# An antibody Fv against a bacterial four helix bundle protein

We start with an antibody Fv that sits across the helices of a bacterial four helix bundle protein and reaches a loop between them. The heavy chain makes most of the contact, and the light chain adds salt bridges.

The starting design: VH: QVQLVQSGAEVKKPGSSVKVSCKASGGSINHHLVSWVRQAPGQGLEYLGEVLPIVGTTNYNKKFKGRVTITADKSTSTAYMELSSLRSEDTAVYYCARLFHRYTRGKKPKDYWGQGTMVTVSS VL: DVVMTQSPLSLPVTLGQPASISCRSSQSFLNSDVASAINWFQQRPGQSPRRLIYKLSKRFSGVPDRFSGSGSGTDFTLKISRVEAEDVGVYYCMQEDKRQPTFGQGTKLEIK

The target: MNQNQKSYVFTDLIVWQKAHKLTLIVYSITQSLPHEEIYSLTSQFRRSAISVPANIAEGFRRKGKFDKLKFLNYAQGSLEETRYYAILSKDLGYVDFNMLDLLSESITEVSFLLNSYSSTIAKNDYKSSSNFS

Modelled complex:
């Protein structure tokens, strides 16, 4: 039992911290989008970005490997959606290279961390399931 | 209107450090890249690096990597550039700037430049 | 590291005559964004730099139509169709590809 160690929260997760920073970068990018995009690209871009850290946080306290991996899979899907909106923003001429490079680096880092975190969870729960059989 | 106001001129000895501030008024710089550019007397412009203040992410000219540290304080809308191990060749005017995003729609493109900070490195 | 090389470095011009400033990059911007990467700045004596041209050929806000930019591959040009007294200063090309912007060494425009 680790009562004093139970102060560990989702904000301590490196993957969440990087996903939160990714979301903030998207908010910076979308401030520069034309007003006509408020209810389309701006809205969708922000929604997908927010979903990444939100799904990580949701899965953090879920019990069981299956639920945790499900929410991390949702986070991966939202991250790929965010990548698409970055590509679209570039192709529409909305965002400069420096901001796109920052976002691309952030997306790549979060993708790597999500894969690593998912693998750790899959390995641990797999071992636990073996103990029941 | 956003206005970038830099700290005053500095005279430094070789081997020391200088930290120049760039404070925004009339608006925030937190969601915009803030760049630092210098100009030695009689010389051209040279990029040093940049920061996105909301996340603190930086990018540096690799020529200066290791000597330049760029930071930001979101609560005061202020960016900082620190140059260490100063040499006489670092004597220059140092500018901060919030430079135009390359988008084709919406508002007219605008750049914002600080007034410049003269840093003199002499024995 | 992309080196931007300007010519000429000194450009004396008669009022009312055209001026042309060349800028050459050490690398091609093949990845698509030559138009997005090339900028021109003007620095009048005692002033901070001022952007004239962005995205290769687009004039920045408040820039007179006598200024135009063009180019392709590694070769870029700023033209002033009719030089006016207020055009005195130093002109810089700048590339901003891959978040490592570099400036040309500058062209000093003077009225002779």

Binder residues carry H: or L: for the heavy or light chain, and target residues have no prefix. Numbering runs sequentially along each chain, without an antibody scheme. Every structure and outcome here comes from a computer model's prediction, with nothing measured at the bench.

CDR-H1 and CDR-H2 lie against helical residues, including L24, I25, S28, M99 and L102. CDR-H3 meets Y94, D96 and F97, while the light chain pairs with the charges of K90 and E105. We compare each variant with the reference, meaning the best design so far.

## CDR-H3 and the acidic helix beside CDR-L3

Take H:R102->V, in CDR-H3, where the arginine rests against F97. Predicted affinity is far higher, and this variant becomes the reference. The pose shifts, with the valine settling against I29 and S32 and H:L52 moving onto I25. A compact nonpolar side chain probably fits this helical surface as a long, charged one cannot.

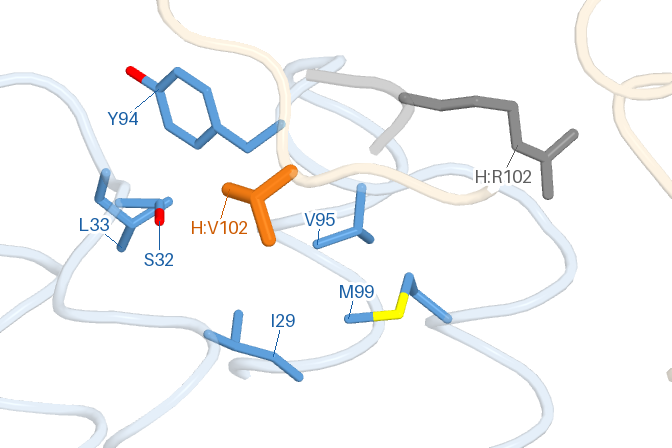
H:R102->V near I29, S32 and M99, with the old binder laid onto the new pose, the old side chain gray, the new one orange and target residues blue. Throughout, dashed lines are the polar contacts of just the one model drawn; the description keeps to bonds found in a majority of the models.

In CDR-L3, L:R99->N replaces an arginine that lies along D101, L102 and E105 and forms a salt bridge with E105. The variant underperforms in silico. Asparagine finds no lasting contact, presumably because it lacks the reach and positive charge that suit this acidic stretch.

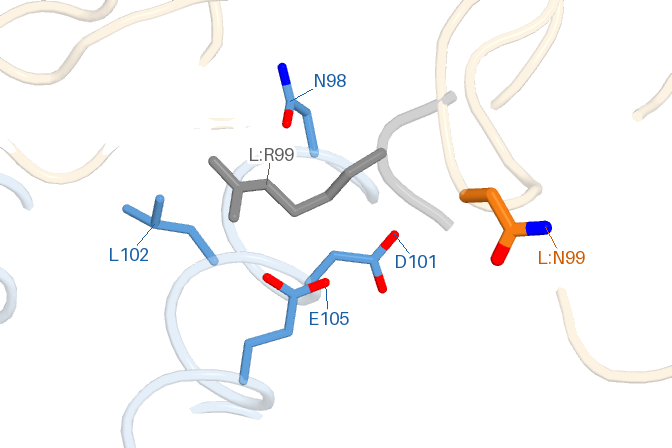
L:R99->N beside N98, D101, L102 and E105.

## The helical face

Now consider H:V55->Y/H:F100->L. The valine, in CDR-H2, sits against K21, L24 and I25, and the phenylalanine, in CDR-H3, against D96 and N98. This is a far poorer predicted binder. Tyrosine keeps L24 and I25 but loses K21, leucine only grazes D96, and H:H31 gives up contacts with S28 and Q31. From this pair alone, we cannot say which edit is responsible.

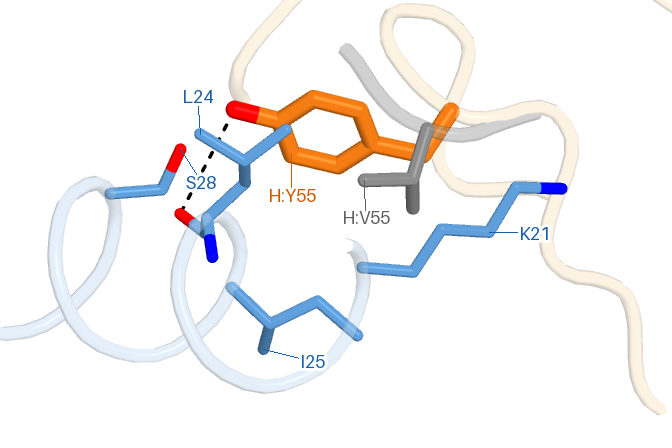
H:V55->Y with K21, L24, I25 and S28.

What about H:V55->Y alone, at that same patch of K21, L24 and I25? Predicted affinity is again far lower, so the tyrosine is enough to cause a large loss. The model cannot place this variant reliably, which leaves its contacts unknown. One plausible reading is that the ring is too bulky for a site that accommodates valine.

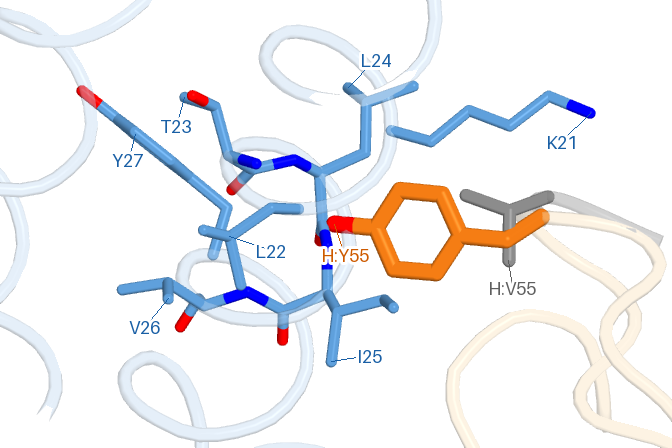
H:V55->Y near K21, L24 and I25, with the variant laid onto the earlier design's pose.

H:V102->L lengthens the side chain touching I29 and S32. Predicted affinity is about unchanged, and valine stays. Leucine holds those partners and also reaches V95 and M99. The site seems to accept either aliphatic residue, and touching more of the target brings no evident benefit.

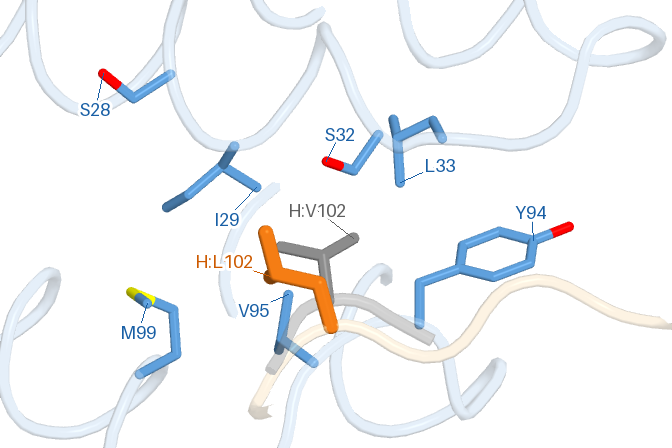
H:V102->L among I29, S32, V95 and M99.

With L:R99->Q, we return to the arginine that contacts D101 and L102 and pairs with E105. The result is a poorer predicted binder, so arginine remains. Glutamine is longer than asparagine, yet it too has no stable hold on the target. Both neutral amides lose the salt bridge, which suggests that charge matters along with reach.

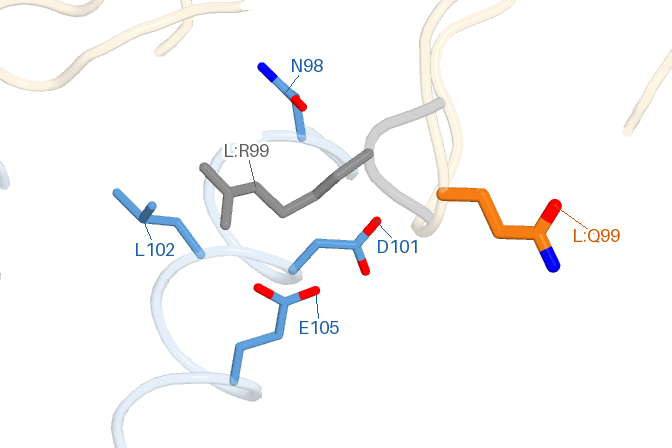
L:R99->Q beside D101, L102 and E105.

H:L33->M/H:L52->W changes a CDR-H1 leucine touching M99 and a CDR-H2 leucine touching I25. In silico, the pair underperforms the reference. Tryptophan spreads across I25, S28, I29, M99 and L102, while methionine just brushes L102, and the hydrogen bond from H:E50 to N98 disappears. The large ring may disturb its neighbours, though we cannot separate the two edits.

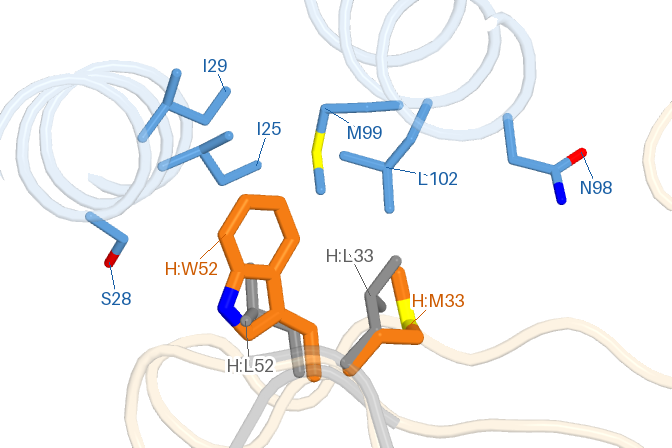
H:L33->M/H:L52->W with I25, S28, I29, M99 and L102.

## The target's loops and neighbouring helix ends

In CDR-H3, H:T104->P removes a threonine that hydrogen bonds to the backbone of S32. Predicted affinity is higher, and we carry the proline forward. It rests against P34, in the loop just past that helix, while H:H101 takes over from H:F100 in packing against D96 and N98. Proline may help by offering a nonpolar ring to P34 and restricting the shape of CDR-H3.

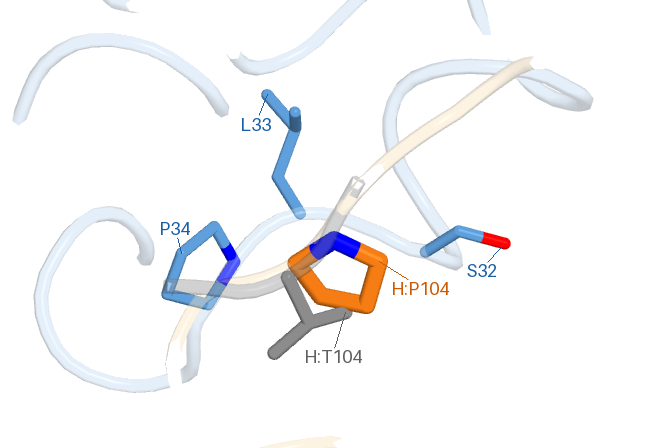
H:T104->P next to S32, L33 and P34.

H:H31->Y alters the CDR-H1 histidine that touches S28 and Q31 and hydrogen bonds to S28. This variant is a poorer predicted binder than the new reference. Tyrosine preserves the packing but loses the hydrogen bond, probably because its hydroxyl lies too far out to stand in for a histidine ring nitrogen.

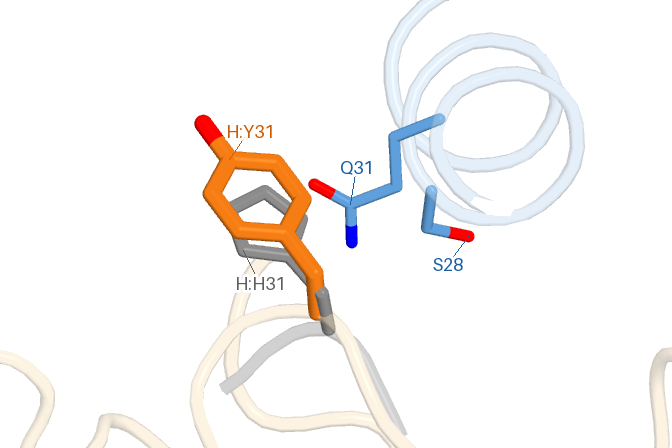
H:H31->Y with S28 and Q31.

H:H101->F/L:D33->E involves both chains. The histidine, in CDR-H3, hydrogen bonds to D96, also pairs with it backbone to backbone, and lies against D96, N98 and M99. The aspartate, in CDR-L1, forms a salt bridge with K90 and touches F97. Predicted affinity comes out far lower. Phenylalanine merely skims Y94 and D96, whereas glutamate keeps the aspartate's contacts but sits near the like charge of D91. The lost hydrogen bonds look the likelier cause, although either edit could contribute.

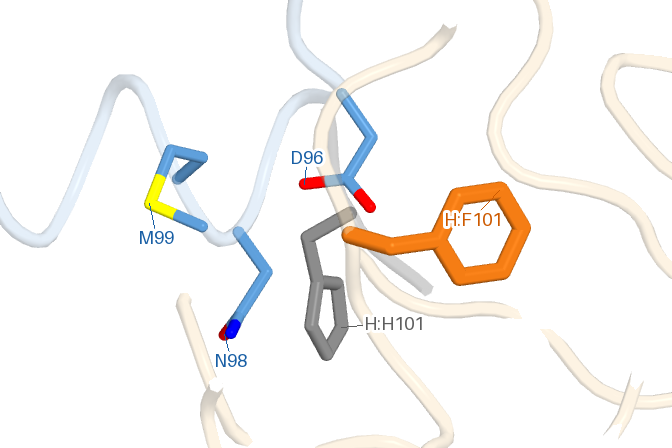
H:H101->F near D96, N98 and M99.

Next door, H:F100->T replaces a phenylalanine that by now makes only glancing contact with D96. The variant outperforms the reference in silico by a wide margin and takes its place. Threonine hardly touches D96 either, and H:V102 and H:Y103 lose some packing around Y94 and V95. The contacts do not explain this gain.

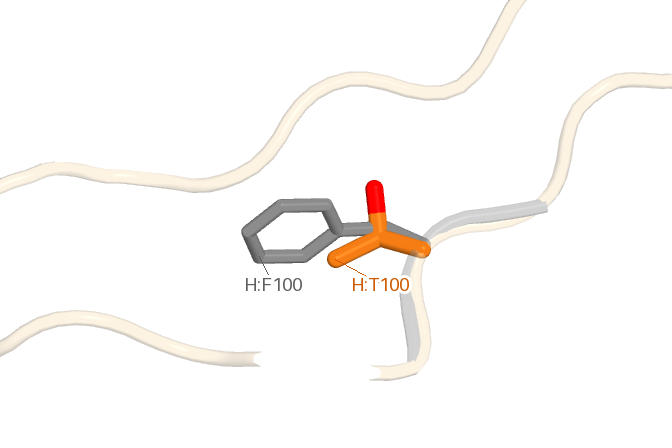
H:F100->T, with no target residue close enough to be drawn.

## Around D96, F97 and K90

L:E96->N/L:D97->L changes adjacent acidic residues in CDR-L3. The glutamate sits close to the target's D96, and the aspartate has no consistent partner. We get a better predicted binder, and both edits join the reference. Asparagine now meets N98, and leucine lies against F97. Relief of charge repulsion and new hydrophobic packing are both reasonable explanations, and neither is tested alone.

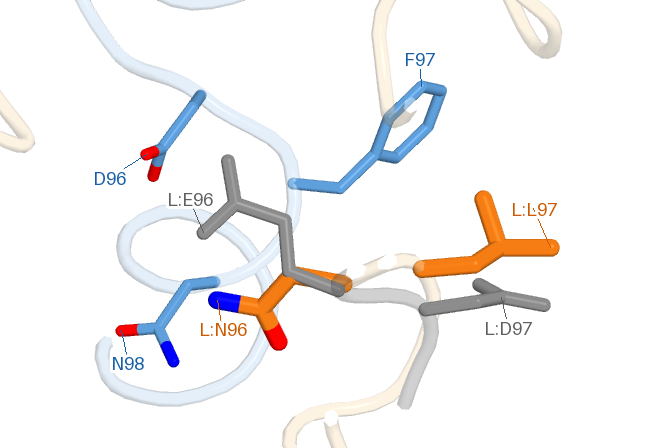
L:E96->N/L:D97->L with D96, F97 and N98.

H:H101->L revisits the histidine that hydrogen bonds to D96 and contacts N98 and M99. Predicted affinity is lower, so we keep histidine. Leucine touches S28 and M99 but makes no hydrogen bond to D96. Phenylalanine also lost those bonds, which suggests that nonpolar bulk cannot replace a polar partner for this aspartate.

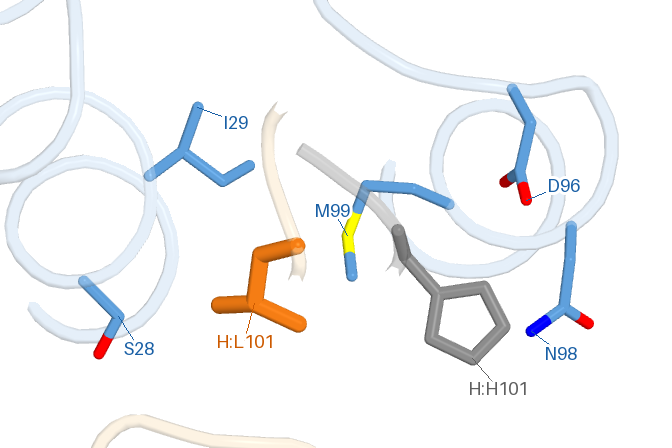
H:H101->L among S28, D96, N98 and M99.

In L:D33->T/L:K98->S, the aspartate being replaced pairs with K90, touches F97 and lies near D91, while the CDR-L3 lysine scarcely reaches D101. The variant performs about level with the reference in silico and is not carried forward. Threonine keeps only F97, and serine stays marginal at D101. Losing the attraction to K90 may be offset by losing the repulsion from D91.

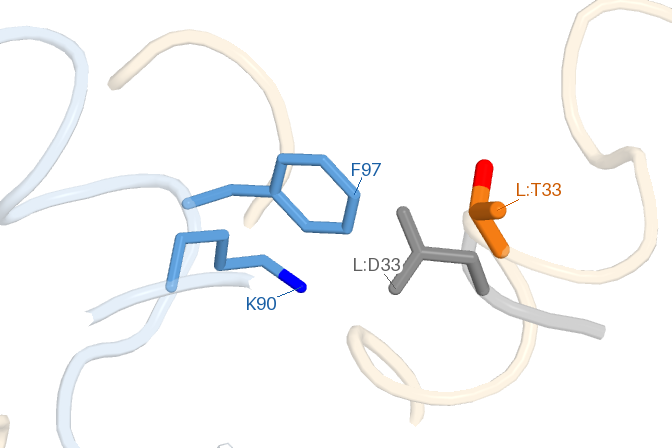
L:D33->T beside K90 and F97.

L:S36->D puts a negative charge in CDR-L1, where serine lightly brushes K90 and F97. Predicted affinity is essentially the same, and the reference stands. The aspartate only skirts K90, apparently without getting into position for a useful salt bridge.

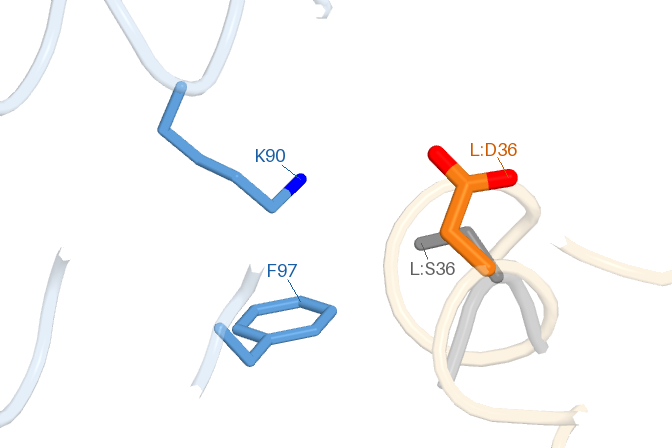
L:S36->D near K90 and F97.

## The interface as a whole

The best design overall carries H:F100->T/H:R102->V/H:T104->P/L:E96->N/L:D97->L. It is a far better predicted binder than the start, and its interface is modelled with confidence.

Its sequence: VH: QVQLVQSGAEVKKPGSSVKVSCKASGGSINHHLVSWVRQAPGQGLEYLGEVLPIVGTTNYNKKFKGRVTITADKSTSTAYMELSSLRSEDTAVYYCARLTHVYPRGKKPKDYWGQGTMVTVSS VL: DVVMTQSPLSLPVTLGQPASISCRSSQSFLNSDVASAINWFQQRPGQSPRRLIYKLSKRFSGVPDRFSGSGSGTDFTLKISRVEAEDVGVYYCMQNLKRQPTFGQGTKLEIK

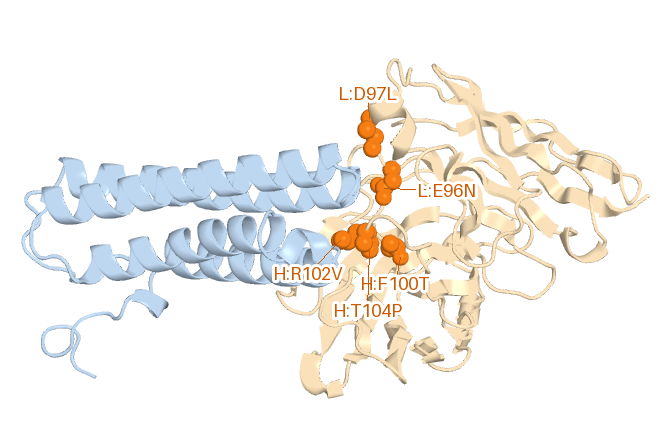
The whole final complex, with the target pale blue, the binder pale orange and side chains that differ from the start as orange spheres.

So what does this target want? On the helices, the predictions favor modest aliphatic side chains: valine or leucine at H:102 against I29 and S32, and valine at H:55 against K21, L24 and I25. They favor histidine at H:31 and H:101, where it hydrogen bonds to S28 and D96 respectively. Elsewhere in CDR-H3 they prefer proline at H:104, beside P34, and threonine over phenylalanine at H:100, for reasons the contacts leave open.

In the light chain, the predictions favor arginine at L:99, facing D101 and E105, and a neutral pair at L:96 and L:97, with asparagine toward N98 and leucine toward F97. The salt bridge to K90 appears dispensable.

The changes they argue against are tyrosine at H:55 or H:31, nonpolar replacements at H:101, neutral amides at L:99, and methionine at H:33 combined with tryptophan at H:52. On this surface, higher predicted affinity tends to go with compact packing that leaves the polar contacts to S28, D96 and E105 in place.